Researcher: The target is guanylate kinase from Pseudomonadota, and the binder is a 90-residue minibinder.

Target: MAAGQDVILEIDWQGAQQVRDQMPEAVSIFILPPSRDELERRLASRGTDEHAVIARRMRDAVSEMTHYHEYDYLVVNDDFTTALQELQSLVISRRLSRPVMSERHAPLLAALLSQAPAVE

Starting design: MKYKWKPPEVVEKNIRKRAPEILGDDSDVRAKVYSENKEKGISYVLIIEREGKSKSLSILMIGPFALMLSPETKERFLEALAEILLEYYR

Structure prediction before any mutation:
């Protein structure tokens, strides 16, 4: 019986394109800040607070965000707990897909269908 | 971009410690975390394997943490997401 394996990649848009090209079943999620002010605040965190560095980080972030339409899902990280719950909802939703649920509950489905009445 | 990574083995150790409690059983769970220094590419790879169970996702791509989360929040987020994935291996 084959082992189940899940892989989580933290990846930028260039890397995501490469993975998607080779593994079209990969699921992609883009995490957005709730505002530009909050983004700048987060980018000015523990590192050097020189204006030129922060400005470069902002330009890189905006450039990255122009690629949002390439991702399967978008999540706004305003509140950490809420964003995590939204990601959990995505995982739950994909686990409810017919292919996944059919495999997971194959014995149940076989039992439910084993004595189906004859069709007219 | 200035970004200080925590060692991958700290995250991996925390996930391994939590996995049996979440799964509630004997599972042969393997969790490995790699920190790859690829420019504009992959920063973390977390691999979770469990024998005898169907996987729900092959690959989950999340980006970009470094632009949207603080380093401390990123580590907690990755660990929490790994726990969510482990919970749904059942």
């Amino acid at each position: 019986m084959a082992a189940g394996q899940d892989v989580i990649l933290e990846i930028d848009w260039q890397g995501a394109q490469q993975v998607r090209d080779q593994m079209p079943e990969a699921v992609s999620i883009f995490i957005l800040p709730p505002s530009r002010d909050e983004l700048e605040r987060r980018l000015a965190s523990r590192g050097t607070d020189e204006h030129a560095v922060i400005a470069r980080r902002m330009r890189d972030a905006v450039s990255e965000m122009t690629h949002y339409h390439e991702y399967d899902y978008l999540v706004v990280n305003d509140d950490f707990t809420t964003a995590l719950q939204e990601l959990q909802s995505l995982v739950i939703s994909r686990r409810l897909s017919r292919p996944v649920m059919s495999e997971r509950h194959a014995p149940l489905l076989a039992a439910l269908l084993s004595q189906a009445p004859a069709v007219e | 971009m200035k970004y200080k990574w925590k060692p991958p083995e700290v995250v991996e150790k925390n996930i391994r410690k939590r996995a049996p409690e979440i799964l509630g059983d004997d599972s042969d769970v393997r969790a490995k975390v790699y920190s790859e220094n690829k420019e504009k590419g992959i920063s973390y790879v977390l691999i979770i394997e469990r024998e005898g169970k169907s996987k729900s996702l092959s690959i989950l791509m999340i980006g970009p943490f470094a632009l949207m989360l603080s380093p401390e929040t990123k580590e907690r987020f990755l660990e929490a997401l790994a726990e969510i994935l482990l919970e749904y291996y059942r």

How does it sit?

Modeller: The binder's second and third strands pair with target strands, mainly along Gly4 to Ile11 and Val27 to Ile31. The following loop reaches the target's Leu39 and Met65, and the binder's second helix lies along the target's Phe80 to Arg95. All structures and outcomes here come from computational predictions of the interface, not from measurement.

Researcher: With that design as the reference, what does L46F/I59S/R90S do?

Modeller: Predicted affinity is lower, and the mutant has no reliable placement. In the reference, Leu46 rests on the target's Ile8, Ile59 on its Leu9, Met23 and Ala26, and Arg90 only grazes the target. Serine probably suits that hydrophobic patch poorly, but the changes can't be separated.

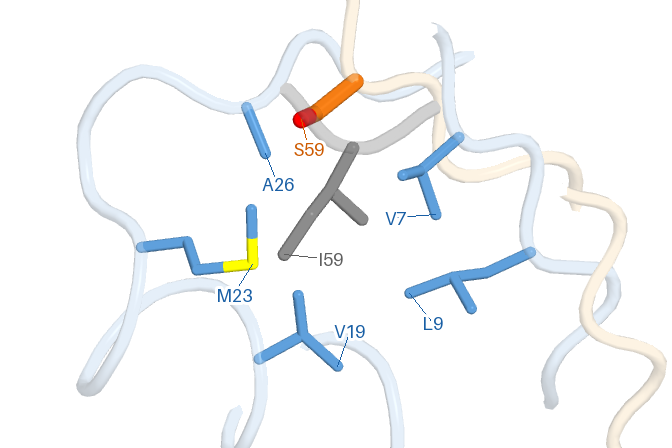
I59S beside the target's Leu9, Met23 and Ala26, with the old side chain gray, the new one orange and target residues blue. The close-ups each come from a single predicted structure, whose polar contacts are dashed; the discussion ignores those that don't recur across predictions.

Researcher: What about I48P/K55R?

Modeller: It is disfavored by the calculation, with no dependable pose. Ile48 makes a backbone hydrogen bond with the target's Asp6, while Lys55 is peripheral. Proline lacks an amide hydrogen and distorts strands, making it the likelier cause.

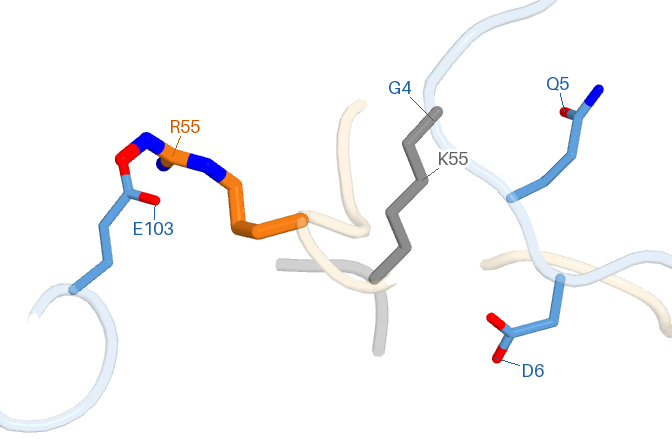
K55R near the target's Gly4, Gln5, Asp6 and Glu103.

Researcher: And I47D/E49D/S54K?

Modeller: This mutant underperforms in silico, and its position is uncertain. Before the changes, Ile47 contacts the target's Gln5 and Val7, Glu49 hydrogen-bonds to that Gln5, and Ser54 to the target's Glu103. Aspartate is short, charged and a poor strand former, which may explain it.

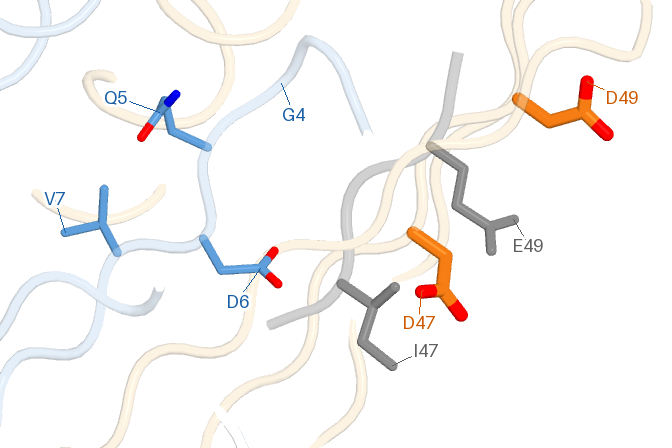
I47D and E49D alongside the target's Gly4 to Val7.

Researcher: What happens with L46V?

Modeller: It is predicted to bind worse, and no convincing complex emerges. Leu46 meets the target's Ile8 through both backbone and side chain. Valine suits strands, so I infer the trouble is its shorter reach.

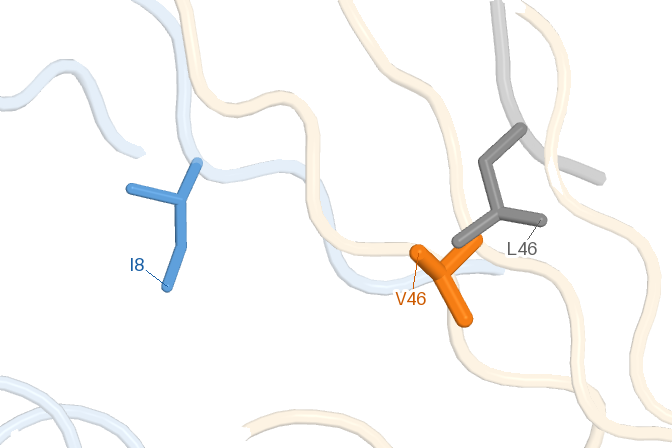
L46V opposite the target's Ile8.

Researcher: How does R90I fare?

Modeller: Predicted affinity is essentially unchanged. At the binder's tip, Arg90 skims the target's Arg104, whereas isoleucine lies against its Arg95 and Val100. The binder's Gly63 loses its backbone bond to the target's Ile31, perhaps offsetting that. The starting design remains the reference.

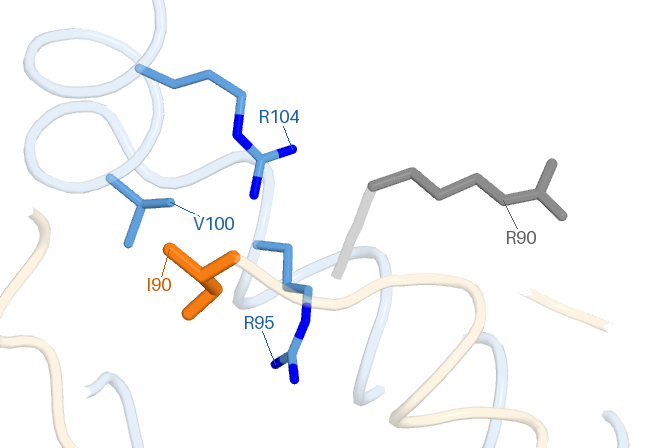
R90I near the target's Arg95, Val100 and Arg104, with the old binder overlaid on the new pose.

Researcher: What does Y44T do?

Modeller: It outperforms the reference in silico. Tyr44, on the second strand, pairs its backbone with the target's Glu10 and leans against it. Threonine keeps the pairing and adds a hydrogen bond to that glutamate. A small, strand-friendly hydroxyl side chain seems to suit this polar spot. Y44T joins the reference.

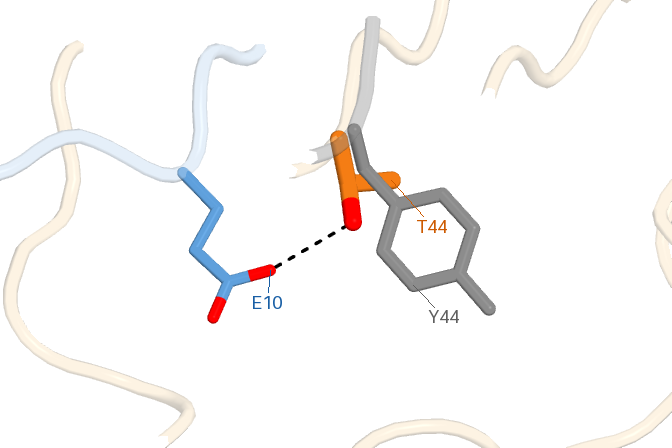
Y44T beside the target's Glu10.

Researcher: And K55M?

Modeller: The calculation shows no real preference, so Lys55 stays. Lysine brushes the target's Ala2 and Gly4, and methionine its Gly4, Val100 and Glu103. Neither engages firmly, so the charge probably matters little.

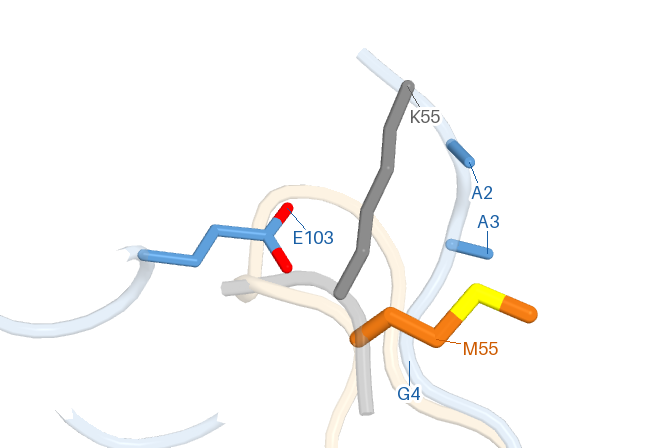
K55M near the target's Ala2, Ala3, Gly4 and Glu103.

Researcher: What about L46W?

Modeller: Predicted affinity is lower. Tryptophan keeps leucine's backbone bond and side-chain contact with the target's Ile8, and contacts are even gained elsewhere, so they don't explain the result. With valine also disfavored, leucine's size and shape may simply fit best.

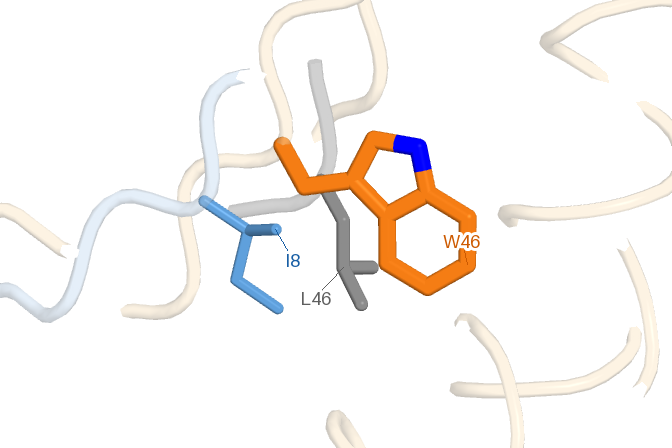
L46W opposite the target's Ile8.

Researcher: How does I48N/Y88E do?

Modeller: The calculation disfavors it. Asn48 keeps the backbone bond to the target's Asp6. On the binder's helix, Tyr88 lies against the target's Ile92 and Arg95; glutamate forms a salt bridge with that arginine but leaves Ile92 and approaches the like-charged Asp6. The binder's Tyr89 also loses its hydrogen bond to Asp6. Repulsion may outweigh the bridge, though Asn48 could contribute.

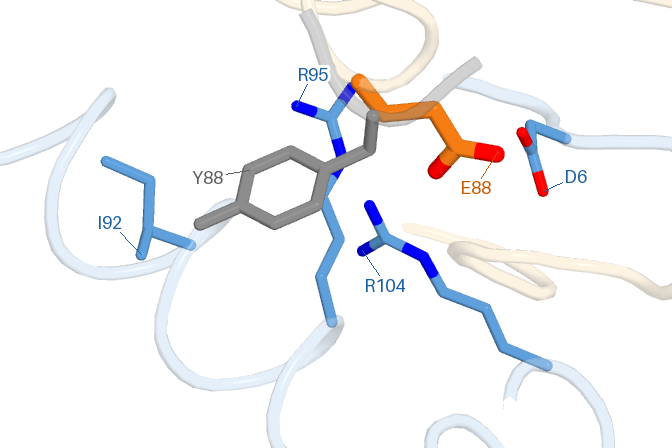
Y88E among the target's Asp6, Ile92, Arg95 and Arg104.

Researcher: And S54K/G63K/F77L?

Modeller: It is predicted to bind much worse, without a trustworthy pose. In the reference, Ser54 has no stable partner, Gly63 pairs with the backbone of the target's Ile29 and Ile31, and Phe77 touches its Ile31, Phe80, Leu84 and Leu87. Lysine may not fit where glycine ends the strand, but no change is isolated.

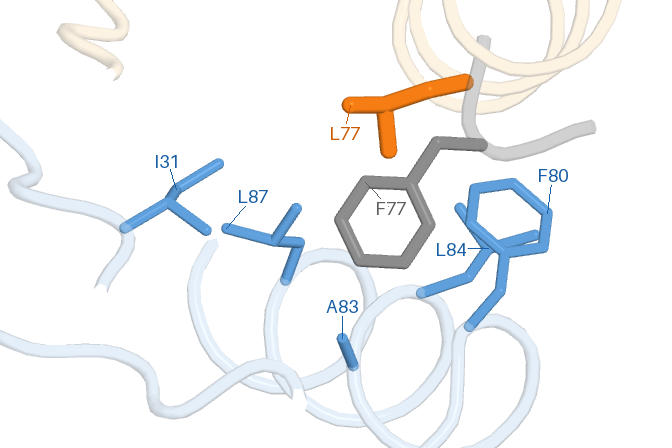
F77L facing the target's Ile31, Phe80, Ala83, Leu84 and Leu87.

Researcher: What does L60I/L67M give?

Modeller: Predicted affinity is higher. Ile60 retains the third strand's backbone bonds to the target's Val7 and Leu9, while its side-chain contacts move from the target's Ile8, Val27 and Ile29 to Val91 and Arg94. In the loop, Met67 keeps leucine's contact with the target's Ala61 and also reaches Glu64. Isoleucine's strand preference or methionine's reach could be responsible. Both enter the reference.

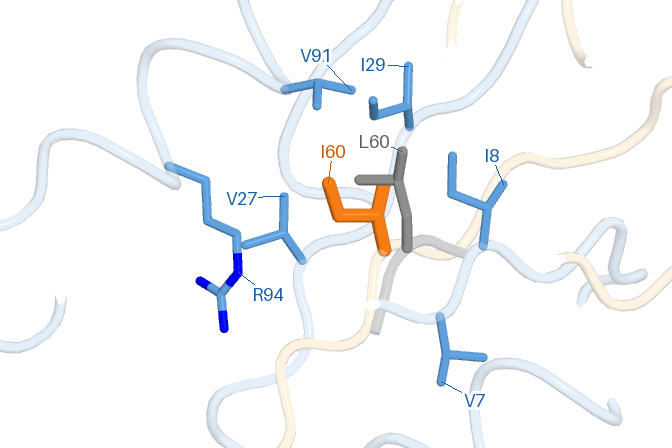
L60I among the target's Val7, Ile8, Val27, Ile29, Val91 and Arg94.

Researcher: What about K40D/S58I?

Modeller: It underperforms badly in silico. Lys40 scarcely meets the target's Gly15, and aspartate finds no lasting partner. Ser58 pairs with the backbone of the target's Gln5 and Val7 and hydrogen-bonds to its Arg94. Isoleucine keeps the Val7 pairing but trades the others for the target's Asp6 and Arg95. Neighboring binder residues lose hydrophobic contacts, suggesting that its bulk displaces the strand.

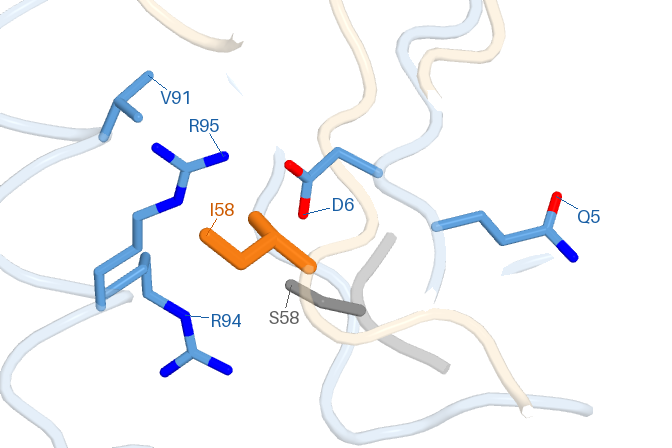
S58I near the target's Gln5, Asp6, Val91, Arg94 and Arg95.

Researcher: How does S43L/F77L/I84V fare?

Modeller: This one is favored by the calculation and becomes the reference. Leu43 holds serine's contacts with the target's Glu10. Of the target's Phe80, Ala83, Leu84 and Leu87, all touched by Phe77, Leu77 keeps only Leu87. Val84 adds the target's Val91 to Gln88 and Ile92, and the binder's Ala80 gains a backbone hydrogen bond to that Gln88. Smaller side chains may let the helix settle better, though the credit can't be divided. F77L is evidently tolerated here, which points to the lysines in S54K/G63K/F77L.

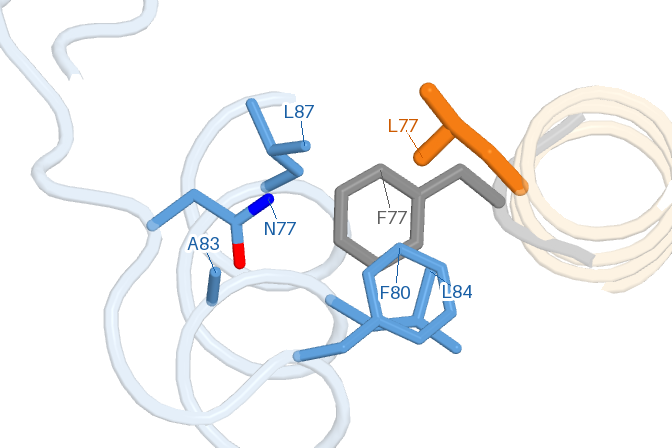
F77L facing the target's Asn77, Phe80, Ala83, Leu84 and Leu87.

Researcher: And L57E/S58I?

Modeller: Predicted affinity is far lower. Leu57 rests against the target's Gln5 and Met23, whereas glutamate makes only glancing contacts. Ile58 presses on the target's Asp6, Arg94 and Arg95 and loses serine's pairing with Gln5. Both S58I mutants lose that pairing and the contact between the binder's Ile59 and the target's Leu9, so position 58 probably needs a small residue.

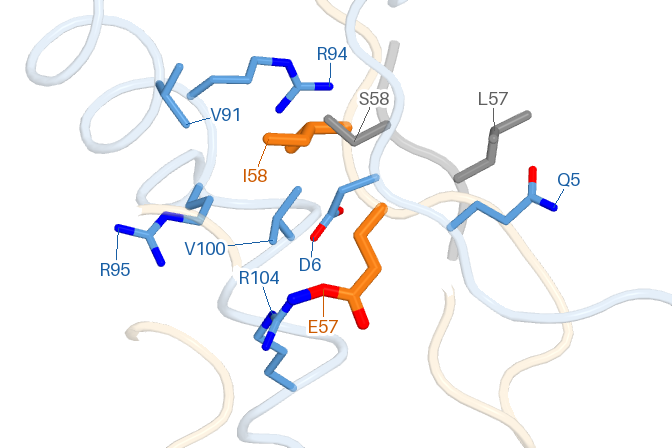
S58I and L57E near the target's Gln5, Asp6, Arg94 and Arg95.

Researcher: What happens with P64N/A80F?

Modeller: The calculation strongly disfavors it. Pro64 touches the target's Phe30 and Glu64, and asparagine keeps only Phe30. Phenylalanine at binder position 80 contacts the target's Leu84 and Gln88, but alanine's backbone bond to Gln88 disappears. A looser loop or a crowded helix could each explain the drop.

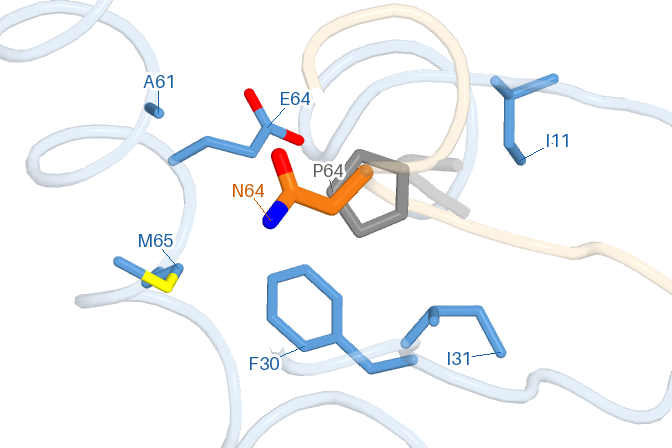
P64N near the target's Phe30, Ile31, Ala61, Glu64 and Met65.

Researcher: What about M68T?

Modeller: It performs about the same in silico and isn't kept. Met68, in the loop, touches the target's Pro33, Leu39 and Met65. Threonine contacts its Ile31, Leu32 and Pro33, and makes a backbone hydrogen bond to its Arg42. The loop appears to exchange one set of contacts for a comparable one.

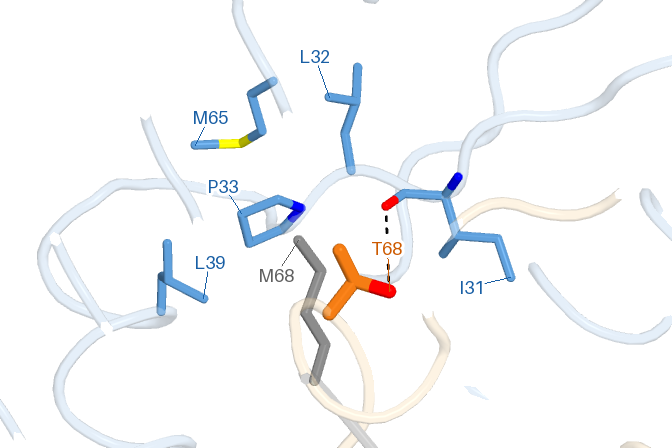
M68T among the target's Ile31, Leu32, Pro33, Leu39 and Met65.

Researcher: And L57E/I59L?

Modeller: The mutant is predicted to bind worse. Leu59 preserves isoleucine's contacts and adds the target's Val7, but Glu57 gives up the target's Met23 and only skims its N-terminal residues. The binder's Arg50 and Gly63 also lose backbone bonds to the target. Both L57E mutants are disfavored, suggesting that position 57 prefers a hydrophobic side chain, though the change never appears alone.

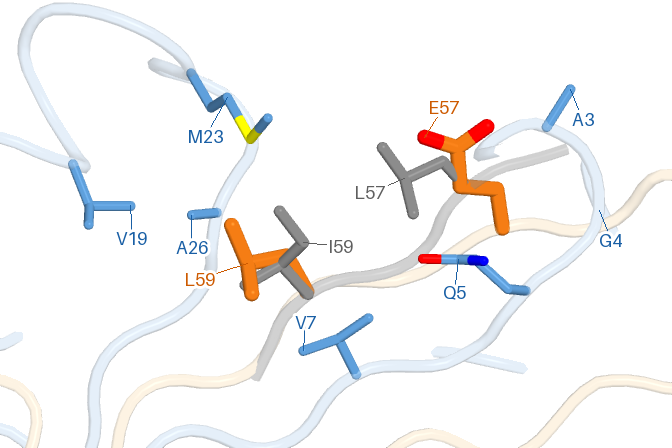
I59L and L57E near the target's Gln5, Val7, Val19, Met23 and Ala26.

Researcher: Which design is best overall?

Modeller: The one carrying S43L/Y44T/L60I/L67M/F77L/I84V. It is predicted to bind far better than the start, with a confidently modelled interface.

Final design: MKYKWKPPEVVEKNIRKRAPEILGDDSDVRAKVYSENKEKGILTVLIIEREGKSKSLSIIMIGPFAMMLSPETKERLLEALAEVLLEYYR

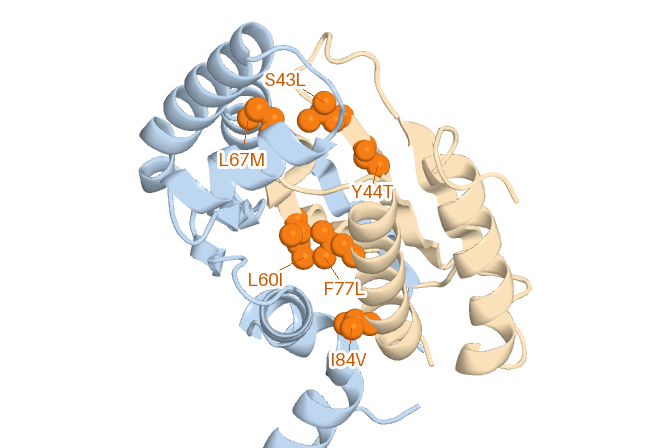
The final complex, with the target pale blue, the binder pale orange and side chains that differ from the start as orange spheres.

Researcher: What does this target want from a binder?

Modeller: The predictions favor unbroken strand pairing through binder positions 43 to 50 and 56 to 63. The clearest preferences, from single changes, are threonine at 44 to hydrogen-bond with the target's Glu10, and leucine at 46 against its Ile8.

Combined changes suggest hydrophobic residues at binder positions 47, 57, 59 and 60, serine at 58, and glycine and proline at 63 and 64. They also support leucine at 43 and methionine at 67. Along the target's Leu84 to Ile92, the favored helix presents modest nonpolar side chains, Leu77, Ala80 and Val84, followed by Tyr88. Binder positions 55, 68 and 90 tolerate the alternatives tried.

The calculations argue against proline or aspartate within the paired strands, bulk at 46, 58, 63 or 80, and glutamate at 57 or 88, although most of those warnings come from mutants with several changes.